Substitutions in a nanobody against a DUF2004 protein

The target was a DUF2004 domain-containing protein from the Terrabacteria group.

Target sequence: MSLLNECIEALGDNANVLSNSDTELIFSAFEDAFPITKWARIDWDKIDEKIKFDSSSDILSYLRDRFSPEDLDKHFYILWDNASLPTIKVKLEQILNAIDDVTAVSFDTWIFSPELGYVIEFYHEGEITIGIVSNSM

Starting nanobody, numbered sequentially along the chain: QVQLQESGGGLVQAGGSLRLSCTTSGFTSGVALLSWFRQAPGEEREFVGRILVGIGIIRYADSVKGRFTISRDNAKNTFYLQMNSLKTEDTAVYYCAAVSYSSVGAYWGQGTQVTVSS

Predicted structure:
């Protein structure tokens, strides 16, 4: 009974657990968009568009107000700070419905969309930050 | 049916240039990211460069930065790797790998040989 298995069950039928090689590929793409410090945290000084939150309930409220049903059906990647854990590709709506199980798996969690240039960082000291990157207007 | 095909490899003298192509087909949701890798005999596969298609971010390995350029032609469903100032150590089989917005994992091409002679 692992926290990862509980997370996968909470996410539901459409959670896709990536292979090691696909996990490495996605994590590298994540780092291309959001540079990571040596302390396993996004280097927020390099990210111009960011929003900080104090709690999971605050960010869930914000995301559900901001994202359309179409956006909630888009696939995001769940990334953890532990290299032994796989990446999971799953719809944003399923992640939000299971956010407590998702963030319980490891110390730090990132929810990443290469399509939207979007990340949510759940830092182990309680800081929650949205980052957005774009190459054009 | 998803397919990736590299082309444009060959023999070139050091200091020369070569352009590789990666033609994508069957990606109905579109390509989310495309990576170039290379592998020399007896060595591990090495990252060369990547484009995050939707947001336009491109990253290169330090060993090729300033010499190689990734571009694309949307009308032809083709990504390019322009390789300038080639060195003998660039000799390898070059692969492209693509992830779509809807796919679970990456799709890989069969590779194209690049040989740089001194």
């Amino acid at each position: 009974m692992s926290l990862l298995n509980e997370c996968i069950e909470a996410l539901g039928d459409n959670a896709n657990v990536l292979s090691n090689s696909d996990t490495e590929l996605i994590f590298s793409a994540f780092e291309d968009a959001f540079p990571i410090t040596k302390w396993a945290r996004i280097d927020w000084d390099k990210i111009d568009e960011k929003i900080k939150f104090d709690s999971s309930s605050d960010i869930l409220s914000y995301l559900r107000d901001r994202f359309s049903p179409e956006d909630l059906d888009k696939h995001f990647y769940i990334l953890w700070d532990n290299a032994s854990l796989p990446t999971i590709k799953v719809k944003l709506e399923q992640i939000l419905n299971a956010i407590d199980d998702v963030t319980a798996v490891s110390f730090d969690t990132w929810i990443f969309s290469p399509e939207l240039g979007y990340v949510i960082e759940f830092y182990h000291e309680g800081e929650i930050t949205i980052g957005i990157v774009s190459n054009s207007m | 049916q998803v397919q990736l095909q590299e082309s444009g490899g060959g023999l070139v003298q050091a200091g020369g240039s070569l352009r590789l192509s990666c033609t994508t087909s069957g990606f109905t949701s579109g390509v989310a990211l495309l990576s170039w890798f290379r592998q020399a005999p007896g060595e591990e596969r090495e990252f060369v460069g990547r484009i995050l298609v939707g947001i336009g971010i491109i990253r290169y390995a330090d060993s090729v930065k300033g010499r190689f350029t990734i571009s694309r032609d949307n009308a032809k469903n083709t990504f390019y790797l322009q390789m300038n100032s080639l060195k003998t150590e660039d000799t390898a089989v070059y692969y492209c790998a693509a992830v779509s917005y809807s796919s679970v994992g990456a799709y890989w091409g069969q590779g194209t040989q690049v040989t740089v002679s001194s």

All structures and outcomes here were predicted by computation, and none was tested in the laboratory.

The first step, Ala32Ile in CDR1, was predicted to strengthen binding. Alanine had made no consistent contact, whereas isoleucine just reached target Tyr77, Pro114 and Glu115. The longer nonpolar side chain probably began to fill an empty space. This design became the current lead.

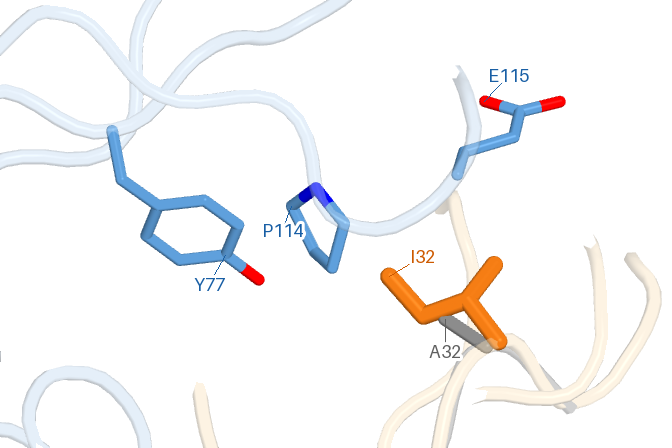
Ala32Ile near target Tyr77, Pro114 and Glu115, with the old side chain gray, the new one orange and target residues blue. Only one of the repeated predictions is pictured each time, with dashes for its possible hydrogen bonds; the text goes by what most predictions agree on, which may be fewer bonds.

Step two combined Leu33Phe, Gly56Ile, Ser103Gln and Ala106Arg, and predicted binding was far weaker. Binder Leu33 had rested against target Leu25, while the backbones of Ser103 and Ala106 hydrogen-bonded to target Lys89 and Asp22, respectively. The variant could not be placed reliably on the target, so its contacts were unknown. Every substitution added bulk, making crowding a plausible cause.

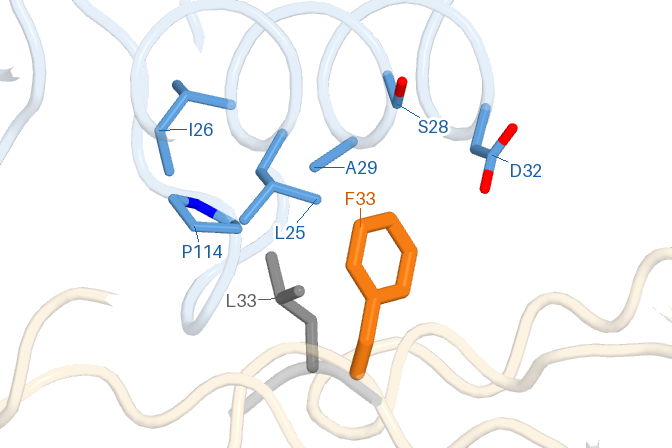
Leu33Phe with target Leu25, Ile26, Ala29 and Pro114.

Step three made Leu33Tyr, Arg50Tyr, Gly56Pro and Arg59Gly, with a strongly negative predicted effect. Both binder arginines had formed salt bridges with target Asp32, and neither replacement carried a charge. Losing that pairing may have been costly, but no dependable binding arrangement emerged, and the other substitutions could have contributed.

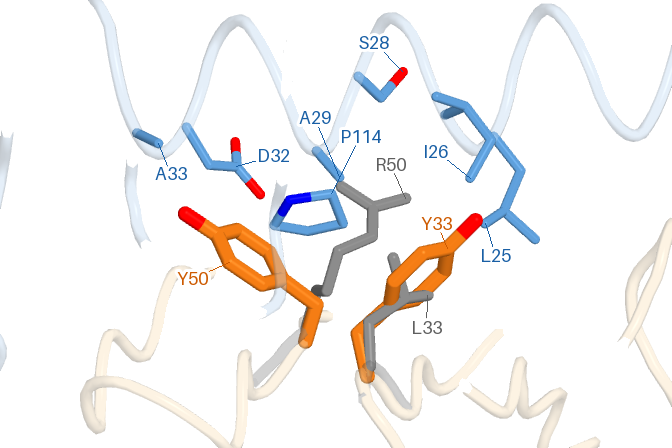
Arg50Tyr and Leu33Tyr, overlaid on the earlier design's pose, with target Leu25, Ser28, Ala29 and Asp32.

In step four, Leu52Trp and Gly56Asp were predicted to weaken binding. Tryptophan kept leucine's contact with target Ala29 and added Ala33, Phe112 and Pro114, while aspartate lost glycine's faint contact with target Asn135. Although further contacts appeared elsewhere, binder Leu33, Ile55 and Ile57 lost their packing against target Leu25, Gly117 and Ala33, respectively. The large ring may have gained its contacts by displacing its neighbors.

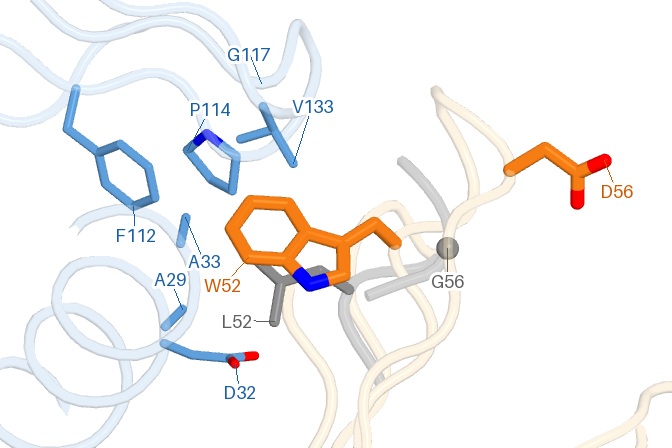
Leu52Trp and Gly56Asp with target Ala29, Ala33, Phe112 and Pro114.

Step five paired Val104Tyr with Gly105His in CDR3 and was predicted to be highly deleterious. Like valine, tyrosine lay against target Asn16, and it added a backbone hydrogen bond there. Histidine only grazed target Asp22, as glycine had. These contacts did not explain the decline.

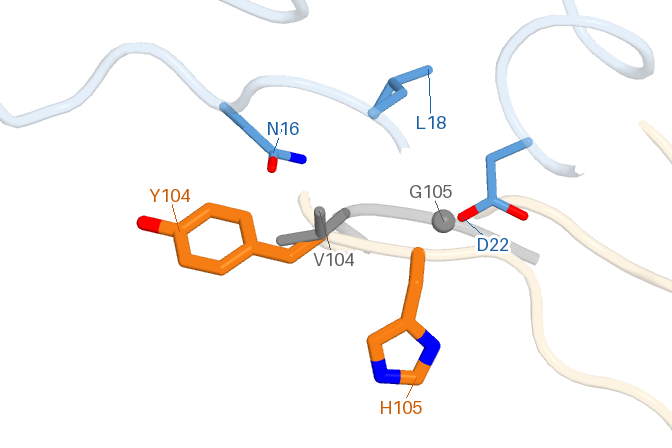
Val104Tyr and Gly105His with target Asn16, Leu18 and Asp22.

With Arg50Asn and Val104Trp in step six, predicted binding was much weaker. Binder Arg50 had lain across target Ser28 and Ala29 while pairing with Asp32, a double role that a short, neutral asparagine was unlikely to fill. The modelled complex was too uncertain to interpret, however, and the bulky tryptophan could equally have been responsible.

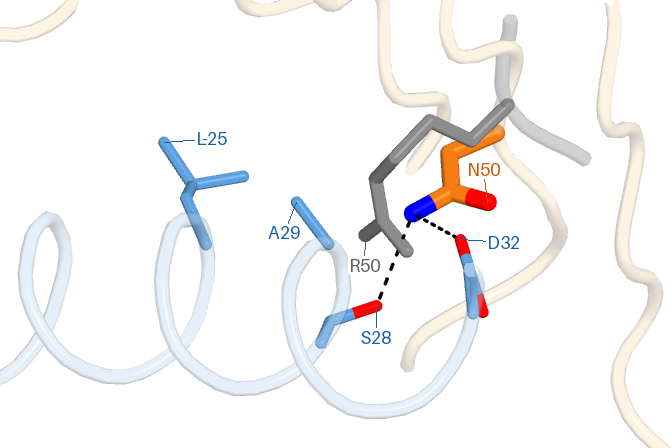
Arg50Asn with target Leu25, Ser28, Ala29 and Asp32.

Step seven introduced Gly56Tyr, Arg59Lys, Val99Tyr and Val104Leu, which together were predicted to weaken binding greatly. Again the new contacts could not be established. Lysine preserved the charge that had faced target Asp32, but the other side chains all grew, including at binder position 99, where valine had brushed target Leu25 and Tyr77. Poor fit was one possible reason. The current lead still carried only Ala32Ile.

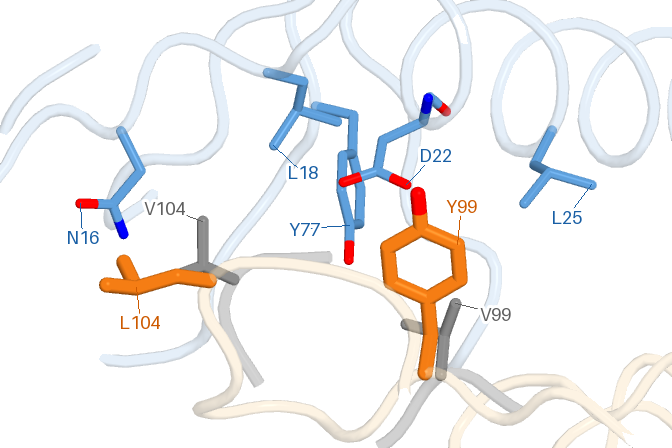
Val99Tyr and Val104Leu with target Asn16, Leu18, Leu25 and Tyr77.

Gly54Asn and Tyr101Thr, in step eight, were predicted to be beneficial. Glycine in CDR2 had only skimmed target Glu115 and Asn135. Asparagine packed against Glu115, hydrogen-bonded to that residue's backbone, and used its own backbone to bond to Asn135. In CDR3, threonine gave up tyrosine's contacts with target Asp73 and Lys74 but kept the backbone hydrogen bond to Lys89 and the packing against Glu115. The new polar contacts may have outweighed those losses, though neither substitution was tried alone. Both entered the current lead.

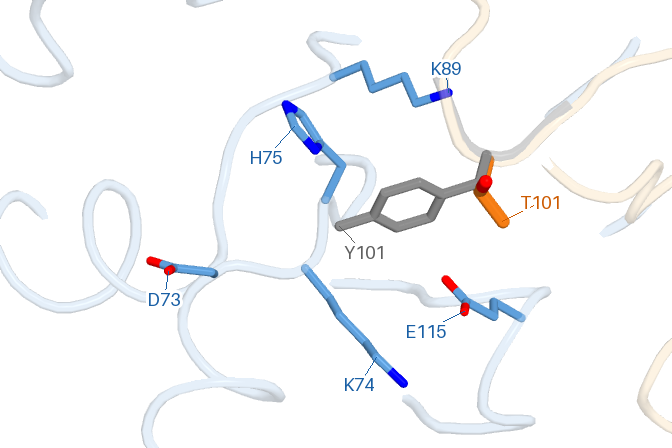
Tyr101Thr with target Asp73, Lys74, Lys89 and Glu115.

Step nine, Gly105Ser, was predicted to be neutral. Serine turned a glancing contact with target Asp22 into a hydrogen bond, as suits a hydroxyl beside a carboxylate. Meanwhile binder Asn54 lost its bond to target Asn135, and binder Thr101 its packing against target Glu115, perhaps cancelling the gain. The current lead was unchanged.

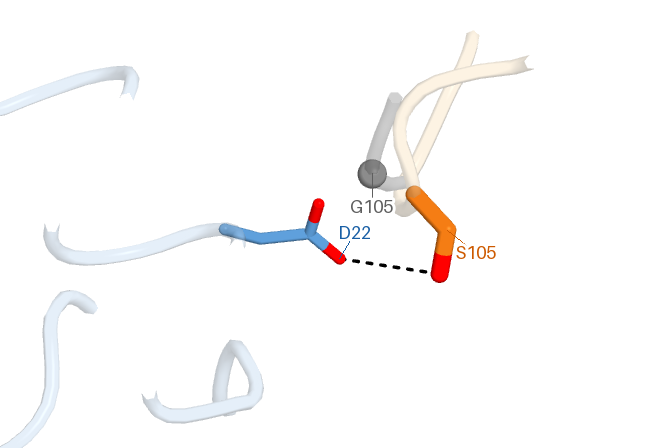
Gly105Ser with target Asp22.

Val99Ile, in step ten, left predicted binding about the same. Valine had lightly touched target Leu25 and Tyr77, while isoleucine packed against Leu25 and Ile26 on the target helix. The extra nonpolar contact brought no evident advantage, and the substitution was not kept.

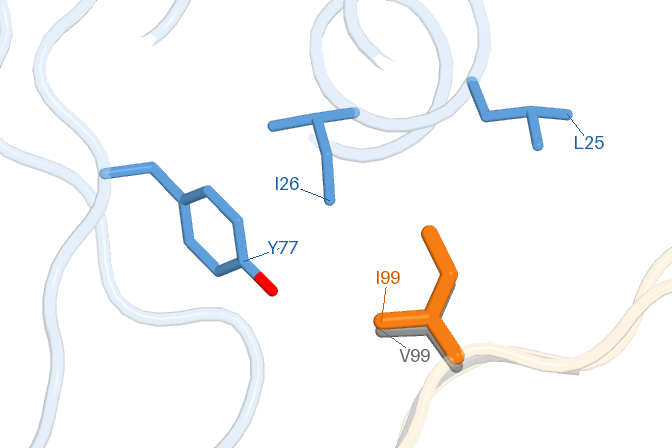
Val99Ile with target Leu25, Ile26 and Tyr77.

Step eleven combined Ile57Val, Val99Leu, Ser100Gly and Gly105Pro, and the predicted effect was negative. Shortening binder residue 57 preserved contact with target Asp32 but lost Ala33. Leucine and proline made only marginal contacts, and glycine retained the backbone bond to target Lys89. Binder Ile32 shifted its packing from target Glu115 to Tyr77, and binder Leu33 and Thr101 also lost packing. The interface may have loosened, though no single cause was isolated.

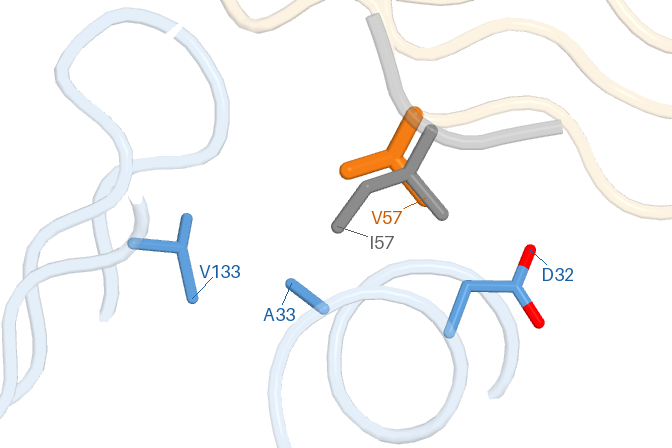
Ile57Val with target Asp32, Ala33 and Val133.

For Gly56Asn and Ser103Trp in step twelve, predicted binding was weaker. Binder position 56 had no lasting contact before or after, and position 103 kept its backbone bond to target Lys89, so the contacts offered no explanation. Glycine may have allowed a loop shape that other residues adopt less easily.

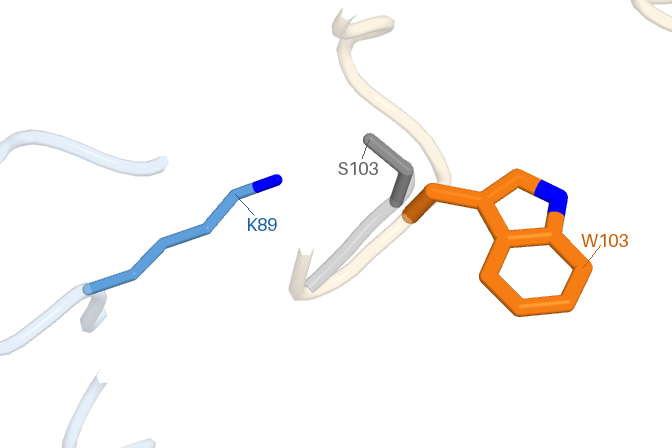
Ser103Trp with target Lys89.

Step thirteen brought Gly30Ser, Leu33Ile, Ser100Thr and Gly105Ser, and the predicted effect was positive. At binder position 33, isoleucine traded target Leu25 for Pro114 while staying against Ala29. Binder Thr100 kept the backbone bond to target Lys89, and Ser105 hydrogen-bonded to target Asp22, while position 30 still made no regular contact. Elsewhere, binder Leu52 gained packing against target Ala33 and Val99 against target Ile26, although Asn54 lost its bond to target Asn135. Since Gly105Ser alone had been neutral, the gain probably needed at least one other substitution, perhaps acting through closer nonpolar packing. All four joined the current lead.

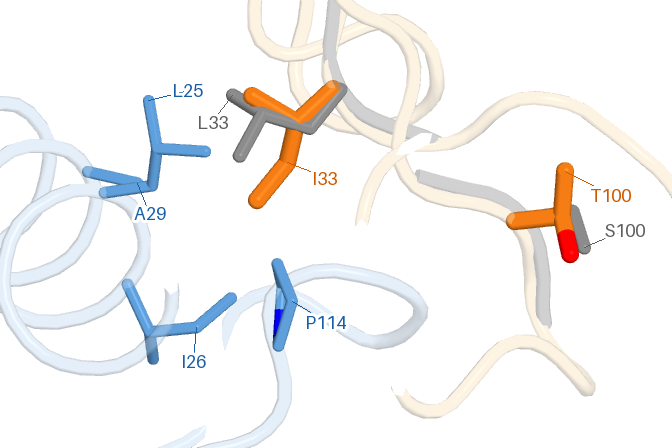
Leu33Ile and Ser100Thr with target Leu25, Ile26, Ala29 and Pro114.

In step fourteen, Ile55Val, Ile57Val, Val99Ile and Ser102Thr were together predicted to be neutral. Binder Ile55 had packed against target Pro114, Gly117 and Val133, which valine hardly reached. Position 57 exchanged target Ala33 for Asp32, position 102 stayed in faint contact with target Lys89, and binder Ile33 lost target Ala29. Binder Ile99 added packing against target Leu25, possibly offsetting these losses. None was carried forward.

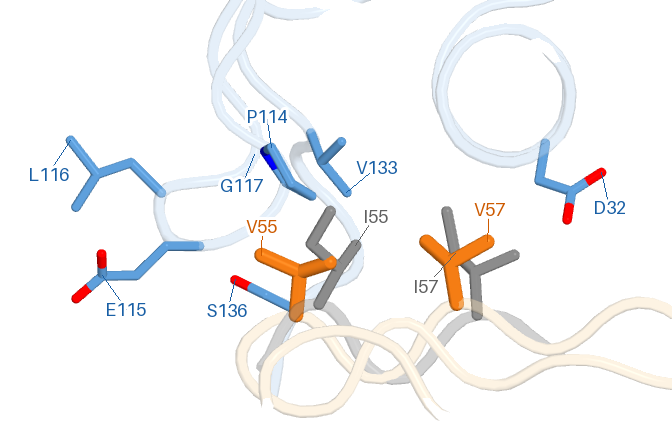
Ile55Val and Ile57Val with target Asp32, Pro114, Gly117 and Val133.

Step fifteen, Leu52Tyr with Val104Leu, was predicted to weaken binding sharply. Tyrosine kept the packing against target Ala29 and Ala33, hydrogen-bonded to their backbones and reached Pro114, while binder Leu104 added a backbone bond to target Asn16. Despite these and other gains, binder Asn54 lost its bond to target Glu115, and binder Ile33 and Ile55 lost packing against target Ala29 and Pro114, respectively. As with tryptophan, a ring at position 52 may have unsettled its neighbors, though position 104 could also have been to blame. The variant was dropped.

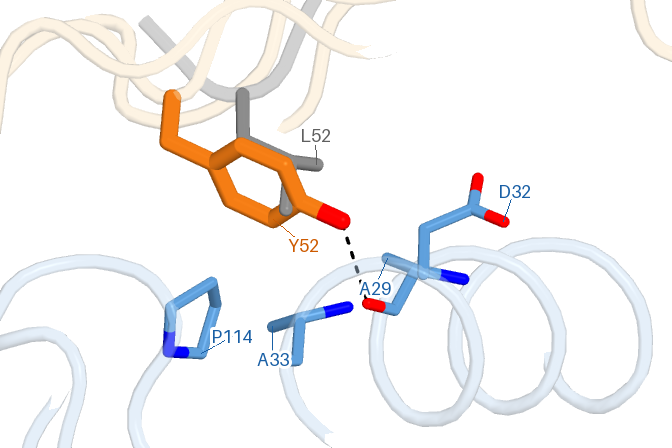
Leu52Tyr with target Ala29, Asp32, Ala33 and Pro114.

The best design came from step thirteen and carried Gly30Ser, Ala32Ile, Leu33Ile, Gly54Asn, Ser100Thr, Tyr101Thr and Gly105Ser. Its interface was modelled with confidence, and its predicted binding was far stronger than that of the starting nanobody.

Final sequence: QVQLQESGGGLVQAGGSLRLSCTTSGFTSSVIILSWFRQAPGEEREFVGRILVNIGIIRYADSVKGRFTISRDNAKNTFYLQMNSLKTEDTAVYYCAAVTTSSVSAYWGQGTQVTVSS

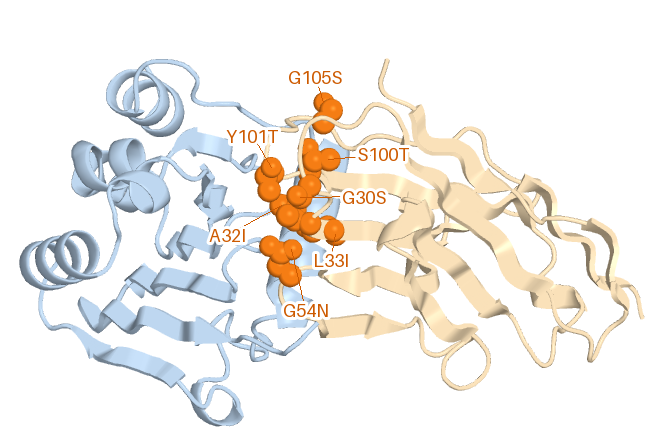
The final complex, with the target pale blue, the binder pale orange and side chains that differ from the start as orange spheres.

Against this target, the predictions favored branched aliphatic side chains at binder positions 32, 33, 52, 55 and 57, covering target Ala29, Ala33 and the region around Pro114. Only Ile32 showed a benefit in isolation. They also favored keeping Arg50 and Arg59 opposite target Asp32, with Asn54 bonding to the backbone of target Glu115. In CDR3, the backbones of positions 100, 101 and 103 held target Lys89 and that of 106 held target Asp22, so small side chains sufficed. Serine suited position 105, and either valine or isoleucine suited 99.

The predictions disfavored designs with aromatic residues at 33 or 52, a replacement for Arg50 or Gly56, or a residue larger than valine at 104, although these substitutions always came with others. Extra contacts from a bulky side chain were a poor guide to predicted binding, particularly when neighboring residues lost theirs.